# Swaps in a nanobody against dihydroorotate dehydrogenase

The target is dihydroorotate dehydrogenase from Hyphomicrobiales.

Target sequence: MSNTNTRLIYKIATPVSLAAARHSGRYDGMAVDAADGYMHFSTAAQLGETLRLHFKGQSDLVILAVRTSDLAEHLLWEPSRGGQLFPHLHGGPLEMGAVEWEASVSVDDEGNCTLPEAVE

Starting nanobody, numbered sequentially rather than by an antibody scheme: ELQLVESGGGLVQAGGSLTVSCAASGRTLGIYRIGWSRQAPGKERELVAVIYDNGKIRYADTVKGRFTISRDNAKNTLYLQMNSLKPEDTAMYYCAAKLDDDEYTTYWGQGTQVTVSG

The predicted pose of the binder on its target:
């Protein structure tokens, strides 16, 4: 069962990876999503550490806030970092209509960033 | 360090069967999550089947009913039995495992080629 306390989940993207989706309405994710075979998301509590660990020095990131209710049975909560359940979208591209808002973020070389205020 | 080596790929006629294997070393297969993905030329890598550490199994819709994933913990080996093969199943098949250390790290084997001819 999905985590009913989690209304929004967050996709880390780039303007380049989103370019086609701006026209088509369907987002295919980043290279890591294609390699792993599902789209990686984070909860609000997970997002900061994911950015710190994996996105150091990247100043051109976009956070997509996505409604879990729009993803249905293809959203699976699977164990990953620290034994925590992470939301993974299996079975296709993200429909951009499920995106409630987006915001730009930058991560410095030390892994520091300021999350968008709307996260949570 | 976990290492994954696939074997058993080859050329098979449409409608035929083939089993591919993934031998793991350095760690047991019961660590986290292990499964099979495939990539055909010009296509995105597709998750085919996965066994989670709680024993649950998931299949892609495109292979459900035709493919069976299994593991033998004593031999530290993962299997994919593929039946009723179609030309569309032609791909490089990769064994993949995730450990409980981060969200973005997956351990991959080198792949084994499966070619299904009509």
């Amino acid at each position: 069962m999905s985590n009913t306390n989690t209304r929004l989940i967050y996709k880390i993207a780039t303007p380049v990876s989103l370019a086609a989706a701006r026209h088509s309405g369907r987002y295919d994710g980043m290279a890591v999503d294609a390699a792993d075979g599902y789209m990686h998301f984070s909860t609000a509590a997970q997002l900061g550490e994911t950015l710190r660990l994996h996105f150091k020095g990247q100043s051109d990131l976009v956070i997509l806030a996505v409604r879990t209710s729009d993803l249905a049975e293809h959203l699976l909560w699977e164990p990953s970092r620290g034994g925590q359940l992470f939301p993974h979208l299996h079975g296709g591209p993200l429909e951009m209509g499920a995106v409630e808002w987006e915001a730009s973020v930058s991560v410095d070389d030390e892994g520091n960033c300021t999350l968008p205020e709307a996260v949570e | 360090e976990l290492q994954l080596v696939e074997s058993g790929g080859g050329l098979v006629q449409a409608g035929g069967s083939l089993t591919v294997s993934c031998a793991a070393s350095g760690r047991t297969l019961g660590i986290y999550r292990i499964g099979w993905s495939r990539q055909a030329p010009g296509k995105e890598r597709e998750l085919v089947a996965v066994i989670y550490d709680n024993g649950k199994i998931r299949y892609a819709d495109t292979v459900k009913g035709r493919f069976t994933i299994s593991r033998d913990n004593a031999k530290n080996t993962l299997y994919l039995q593929m039946n009723s093969l179609k030309p569309e199943d032609t791909a490089m098949y990769y064994c993949a495992a995730k450990l409980d250390d981060d969200e973005y790290t997956t351990y991959w084997g080198q792949g084994t080629q499966v070619t299904v001819s009509g």

All structures and effects on binding come from computation, not from experiment.

## Y104R

The starting nanobody is our first reference. Its Y104, in CDR3, rests against target V32, H40, T50, H54 and F55. If this tyrosine becomes arginine, the complex is predicted to form less readily.

The mutant cannot be placed reliably on the target, so its contacts are unknown. A flexible, charged chain probably replaces a flat ring poorly on this partly aromatic surface.

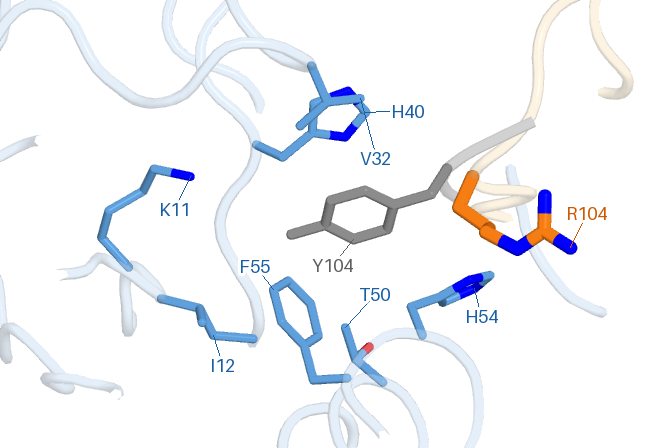
Y104R laid onto the reference pose near target V32, H40, H54 and F55, with the old side chain gray, the new one orange and target residues blue. Throughout, dashed lines are the polar contacts of just the one model drawn; the text counts only contacts that most of the models share.

## D100Y/Y104I

In CDR3, D100 lies against target G82 and hydrogen-bonds to the backbone of G83, while the binder's Y104 sits beside target H40 and F55. Modeling suggests that D100Y/Y104I loosens binding relative to the reference.

No dependable arrangement emerges. Isoleucine may be too short to replace the ring, and tyrosine may crowd the target's glycine loop, but we cannot separate these effects.

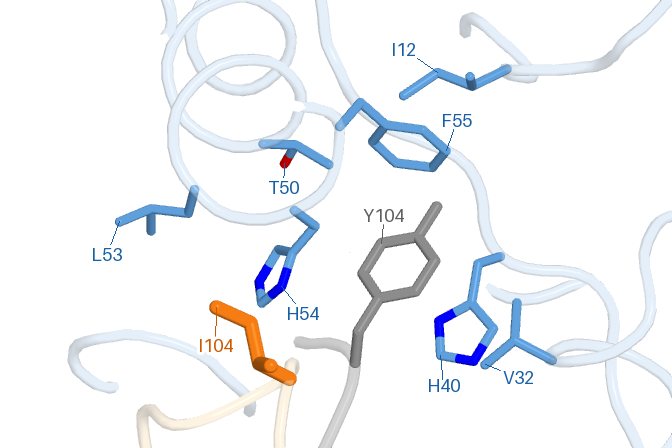
Y104I laid onto the reference pose, near target V32, H40, H54 and F55.

## Y104H

Histidine now replaces the binder tyrosine that contacts target V32, H54 and their neighbors. Once Y104H is in the sequence, predicted affinity is lower.

The binding geometry is uncertain. Since histidine is also aromatic, the likely lesson is that a smaller, more polar ring is not enough.

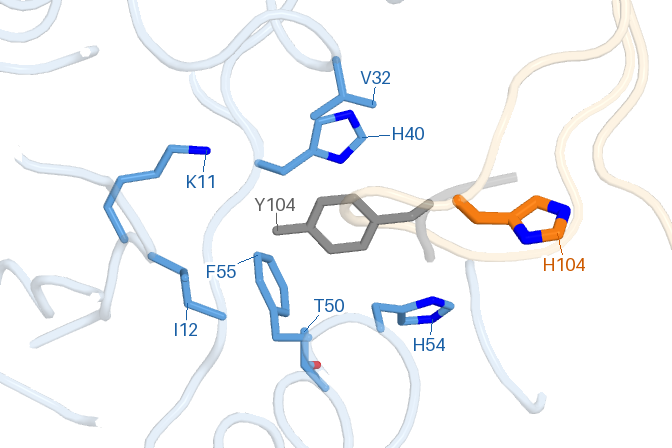
Y104H among target V32, H40, T50, H54 and F55.

## D102Q/Y104H

The CDR3 residues D102 and Y104 both touch target H54. Once D102Q/Y104H is introduced, the nanobody is expected to become a weaker binder.

Its new contacts cannot be assigned. Y104H is unfavorable alone and could account for the result, so we learn little about glutamine at 102.

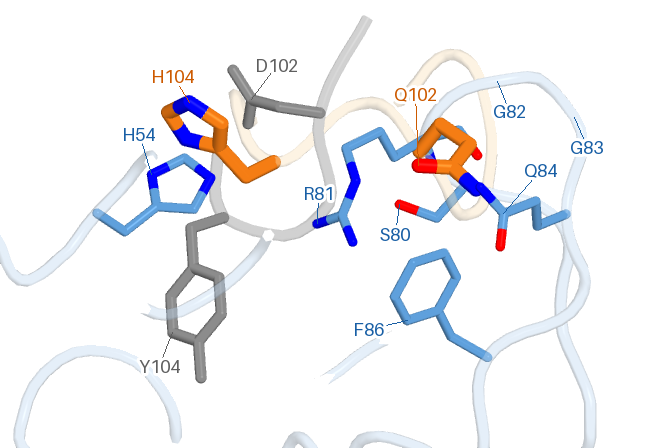
D102Q/Y104H laid onto the reference pose, with target H54, S80, R81 and F86.

## Y32Q

In CDR1, Y32 leans on S80 in a target loop. With glutamine in its place, predicted binding improves, and this mutant becomes the reference.

Q32 lies against both target P79 and S80, although the binder's E103 stops packing against target H88. A slimmer, flexible side chain may follow the loop more closely than a rigid ring does.

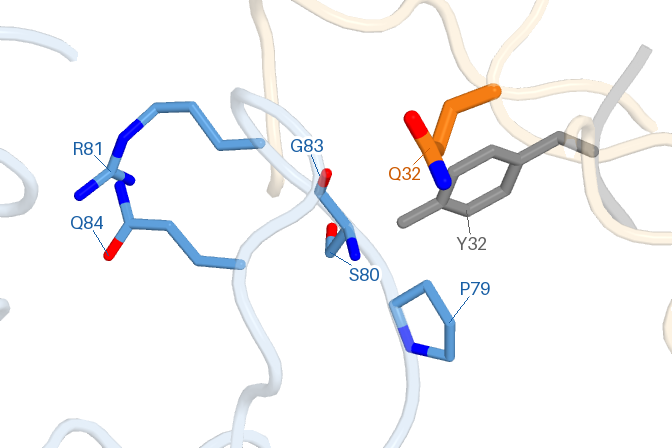
Y32Q beside target P79, S80 and R81.

## N54Q/D102E

The binder's N54, in CDR2, has no lasting contact with the target, while its D102 hydrogen-bonds to target H54 in the current reference. Both side chains grow by one carbon. Evaluated computationally, the pair hurts binding.

Q54 remains unengaged, E102 only grazes target S80, and a salt bridge between binder K98 and target D36 disappears. The longer acid may unsettle CDR3, though a contribution from Q54 cannot be excluded.

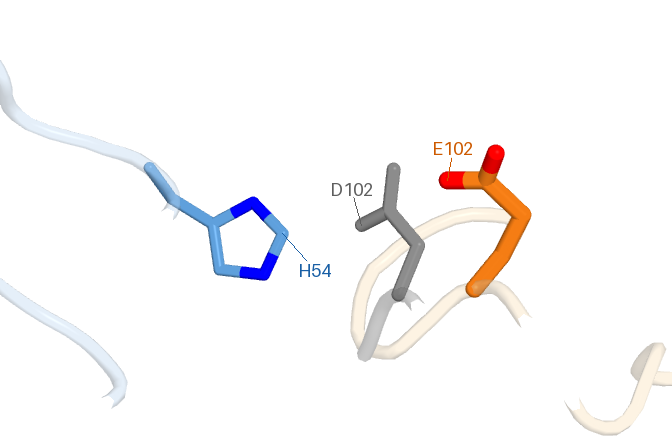
D102E with target H54.

## E103P

In CDR3, E103 hydrogen-bonds to target H40, S80 and H88 and also lies against F86. If it becomes proline, the complex is expected to form less readily.

The model settles on no trustworthy placement. Proline removes the hydrogen-bonding carboxylate and restricts the backbone, and either could matter.

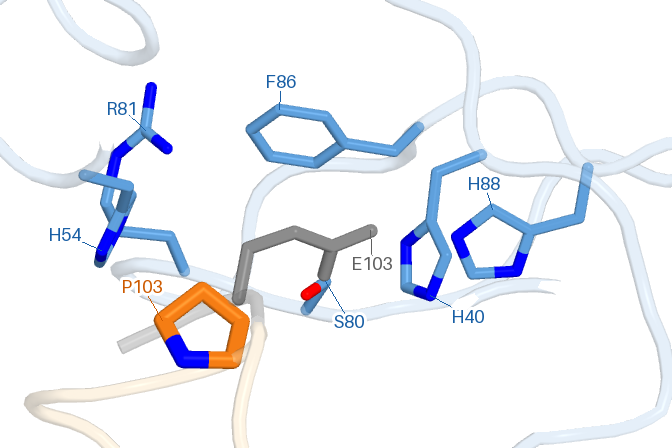
E103P near target H40, S80, F86 and H88.

## D101R/Y104G

D101 in CDR3 only brushes target R81, whereas the binder's Y104 is well engaged around target H40 and F55. Modeling suggests that D101R/Y104G greatly loosens binding compared with the reference.

The mutant's position is unresolved. Glycine removes the whole side chain at 104, and arginine may bring like charges together near target R81. Given the other swaps at 104, the missing ring probably contributes.

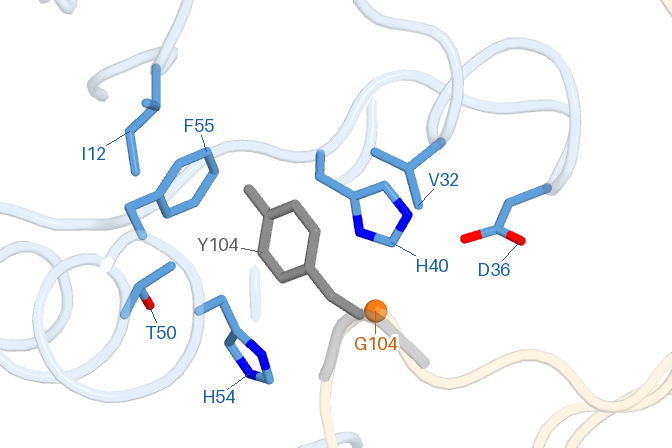
Y104G with target V32, D36, H40, H54 and F55.

## Y104D

Aspartate takes the place of the binder ring that meets target V32, T50 and F55. With Y104D in the sequence, computed affinity is far lower.

There is no reliable complex to inspect. A short, charged group would cover little of this surface and be costly to withdraw from water, which may explain so large a loss from one swap.

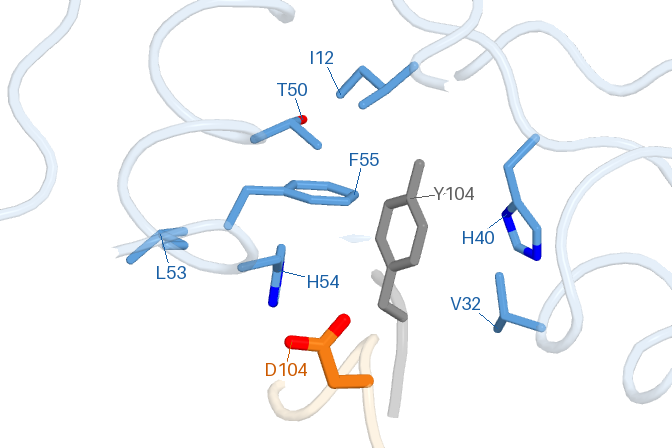
Y104D among target V32, H40, T50, H54 and F55.

## Y52V

Y52 in CDR2 rests against E78 on a target strand and hydrogen-bonds to it. Once valine is introduced, the nanobody is predicted to be neither appreciably tighter nor weaker, so the reference keeps Y52.

V52 makes no persistent contact, but binder R58 now meets target H90, and binder K98 gains packing against target D36. These gains may compensate, or the tyrosine may contribute little to begin with.

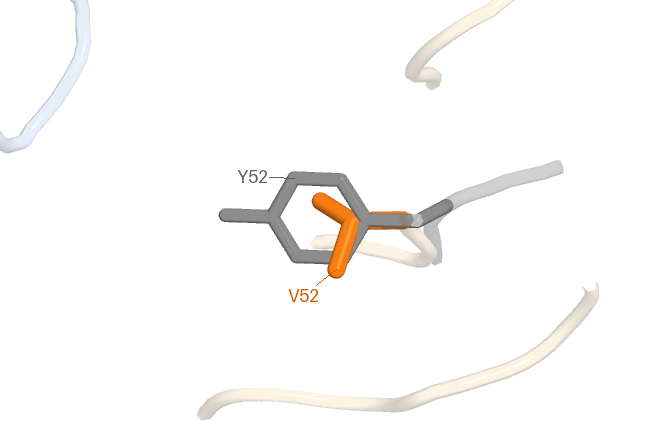
Y52V with the old binder laid onto the new pose and no target residue near enough to draw.

## E103L

Leucine, similar in size but nonpolar, replaces the binder glutamate that hydrogen-bonds to target H40, S80 and H88. Predicted binding with E103L worsens.

The contacts remain undetermined. Leucine restricts the backbone much less than proline, so the loss of polar interactions is the simplest explanation covering both swaps.

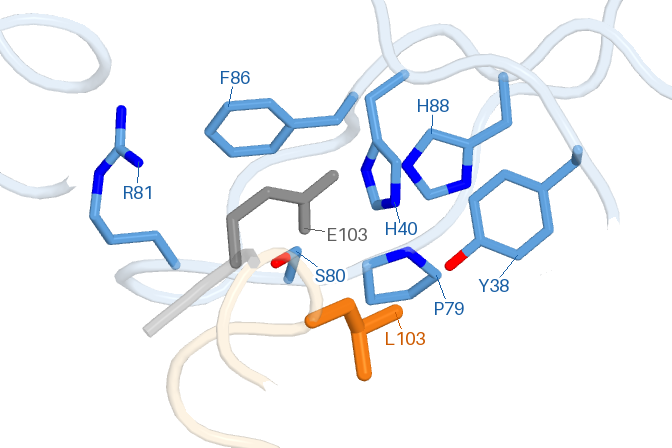
E103L near target H40, S80, R81 and H88.

## R33I/Y104A

R33 in CDR1 hydrogen-bonds to target Y38, and the binder's Y104 covers the patch around target F55. In the computed evaluation, R33I/Y104A hurts binding severely.

No credible binding mode is found. Isoleucine cannot supply arginine's hydrogen bond, and alanine leaves only a methyl group where the ring was. R33I is not tested alone, so its share is unknown.

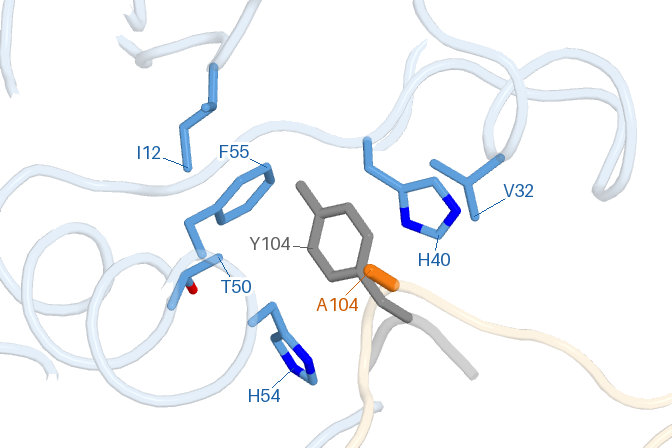
Y104A with target V32, H40, H54 and F55.

## Q32F/Y104H

This mutant puts a ring back at binder position 32, where glutamine touches target P79 and S80, and exchanges the tyrosine beside target H54 for histidine. With both swaps, the complex is predicted to form far less readily.

Its geometry is unclear. The drop exceeds that of Y104H alone, hinting that phenylalanine gives up glutamine's advantage, although the two comparisons use different references.

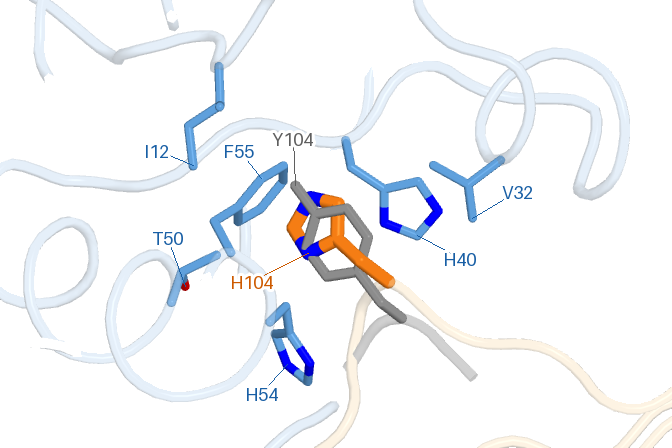
Y104H near target I12, V32, H40 and F55.

## Q32N/Y52W

Binder Q32 contacts target P79 and S80, while binder Y52 lies against target E78 and P79 and hydrogen-bonds to E78. The modeled complex suggests that Q32N/Y52W leaves binding about the same, and the reference stays.

N32 hydrogen-bonds to the backbone of target P79. W52 still touches target E78, without the hydrogen bond. Both swaps may be tolerated, or their effects may cancel.

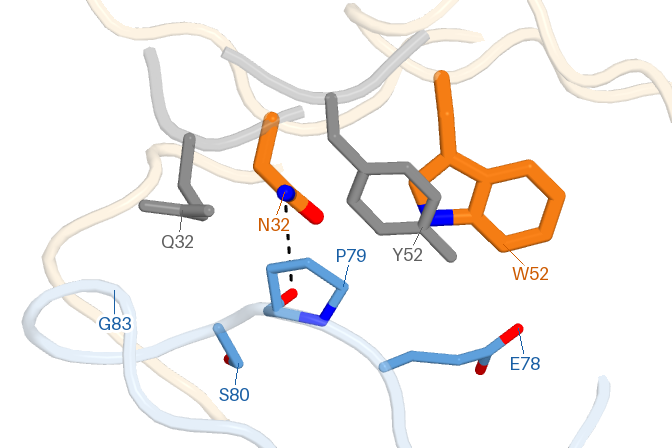
Q32N/Y52W beside target E78, P79 and S80.

## D102N

D102 in CDR3 hydrogen-bonds to H54 on a target helix. Asparagine keeps its shape and removes its charge. Once D102N is in the sequence, predicted affinity is much higher, and the reference becomes Y32Q/D102N.

N102 itself only skims target H54 and R81, so look at the other binder residues. E103 gains hydrogen bonds to target T50 and H54, giving up its contacts with H40 and its hydrogen bond to S80. Binder Q32 gains a hydrogen bond to the backbone of target S80. Removing one charge from an acidic stretch of CDR3 plausibly lets the loop settle more favorably.

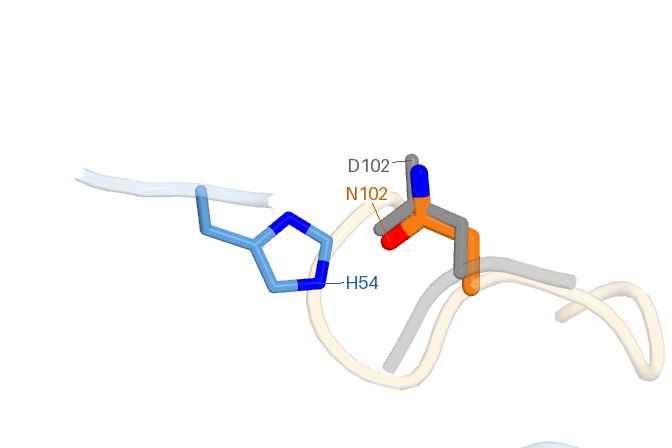
D102N beside target H54.

## Y52F/K56W

In CDR2, Y52 touches target E78 and P79 and hydrogen-bonds to E78, while the binder's K56 scarcely reaches target M1. Once Y52F/K56W is introduced, the nanobody is predicted to become a tighter binder. Both swaps join the reference.

F52 keeps the packing without the hydrogen bond, and W56 settles against target P79 and L85. Binder E103 loses contact with target F86. The added nonpolar contact at 56 is a plausible source of the gain, but neither swap is tested alone.

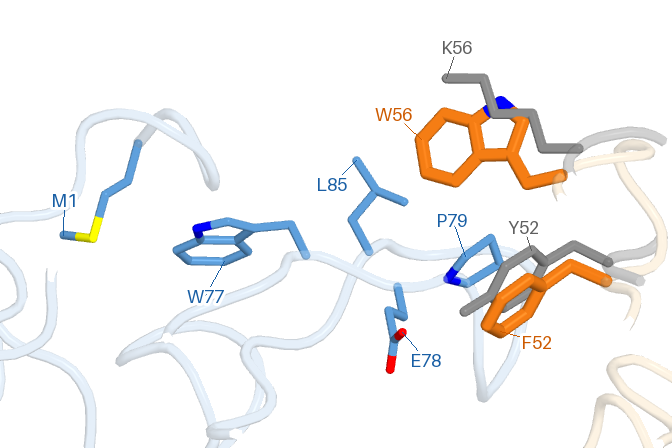
Y52F/K56W with target M1, E78, P79 and L85.

## K98R/E103P

K98 in CDR3 forms a salt bridge with target D36. Binder E103 now hydrogen-bonds to target T50 and H54 and forms a salt bridge with R81. Predicted binding with K98R/E103P worsens sharply.

The mutant has no well-defined placement. Arginine preserves the positive charge, whereas proline at 103 is already unfavorable alone, making it the likelier cause.

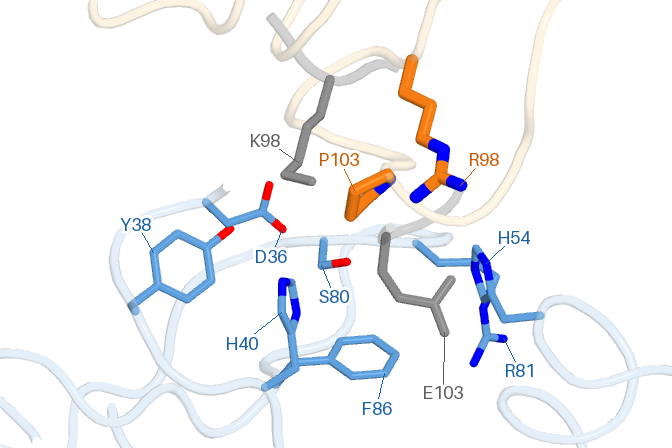
K98R/E103P near target D36, H40, H54 and R81.

## The resulting design and what the target favors

The best design is Y32Q/Y52F/K56W/D102N. It is predicted to bind far better than the start, and its interface is modeled with confidence.

Final sequence: ELQLVESGGGLVQAGGSLTVSCAASGRTLGIQRIGWSRQAPGKERELVAVIFDNGWIRYADTVKGRFTISRDNAKNTLYLQMNSLKPEDTAMYYCAAKLDDNEYTTYWGQGTQVTVSG

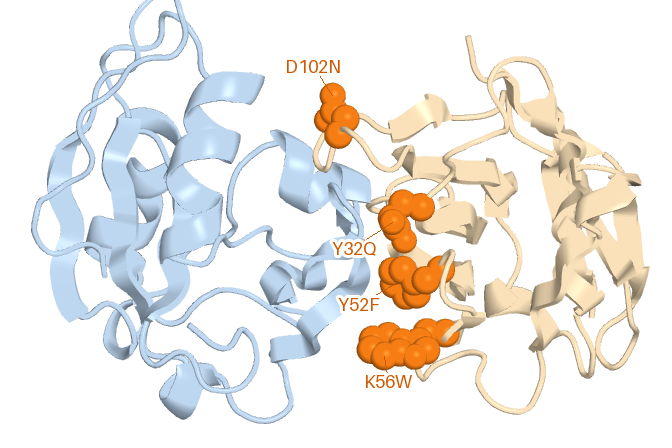
The whole final complex, with the target pale blue, the binder pale orange and the side chains of Y32Q/Y52F/K56W/D102N as orange spheres.

The predictions favor an interface anchored by CDR3. Tyrosine at 104 covers target V32, H40, T50, H54 and F55, and every mutant replacing it fares worse, though phenylalanine and tryptophan are untested. Glutamate at 103 supplies polar contacts to target T50, H54 and R81. Next to it, at 102, neutral asparagine is preferred to aspartate.

Along target E78 to S80 and nearby L85, the models favor glutamine at binder position 32 and the pairing of phenylalanine at 52 with tryptophan at 56. Position 52 appears tolerant, and its hydroxyl dispensable.

Polar contacts complete the modeled interface, although their individual worth is not isolated. Binder R33 and R58 form salt bridges with target E78, and R33 also hydrogen-bonds to target Y38. Binder K98 and T106 engage target D36, and the backbone of binder D100 bonds to that of target G82.

The predictions argue against small or charged replacements at 104, histidine included, against proline or leucine at 103, and against tyrosine at 32.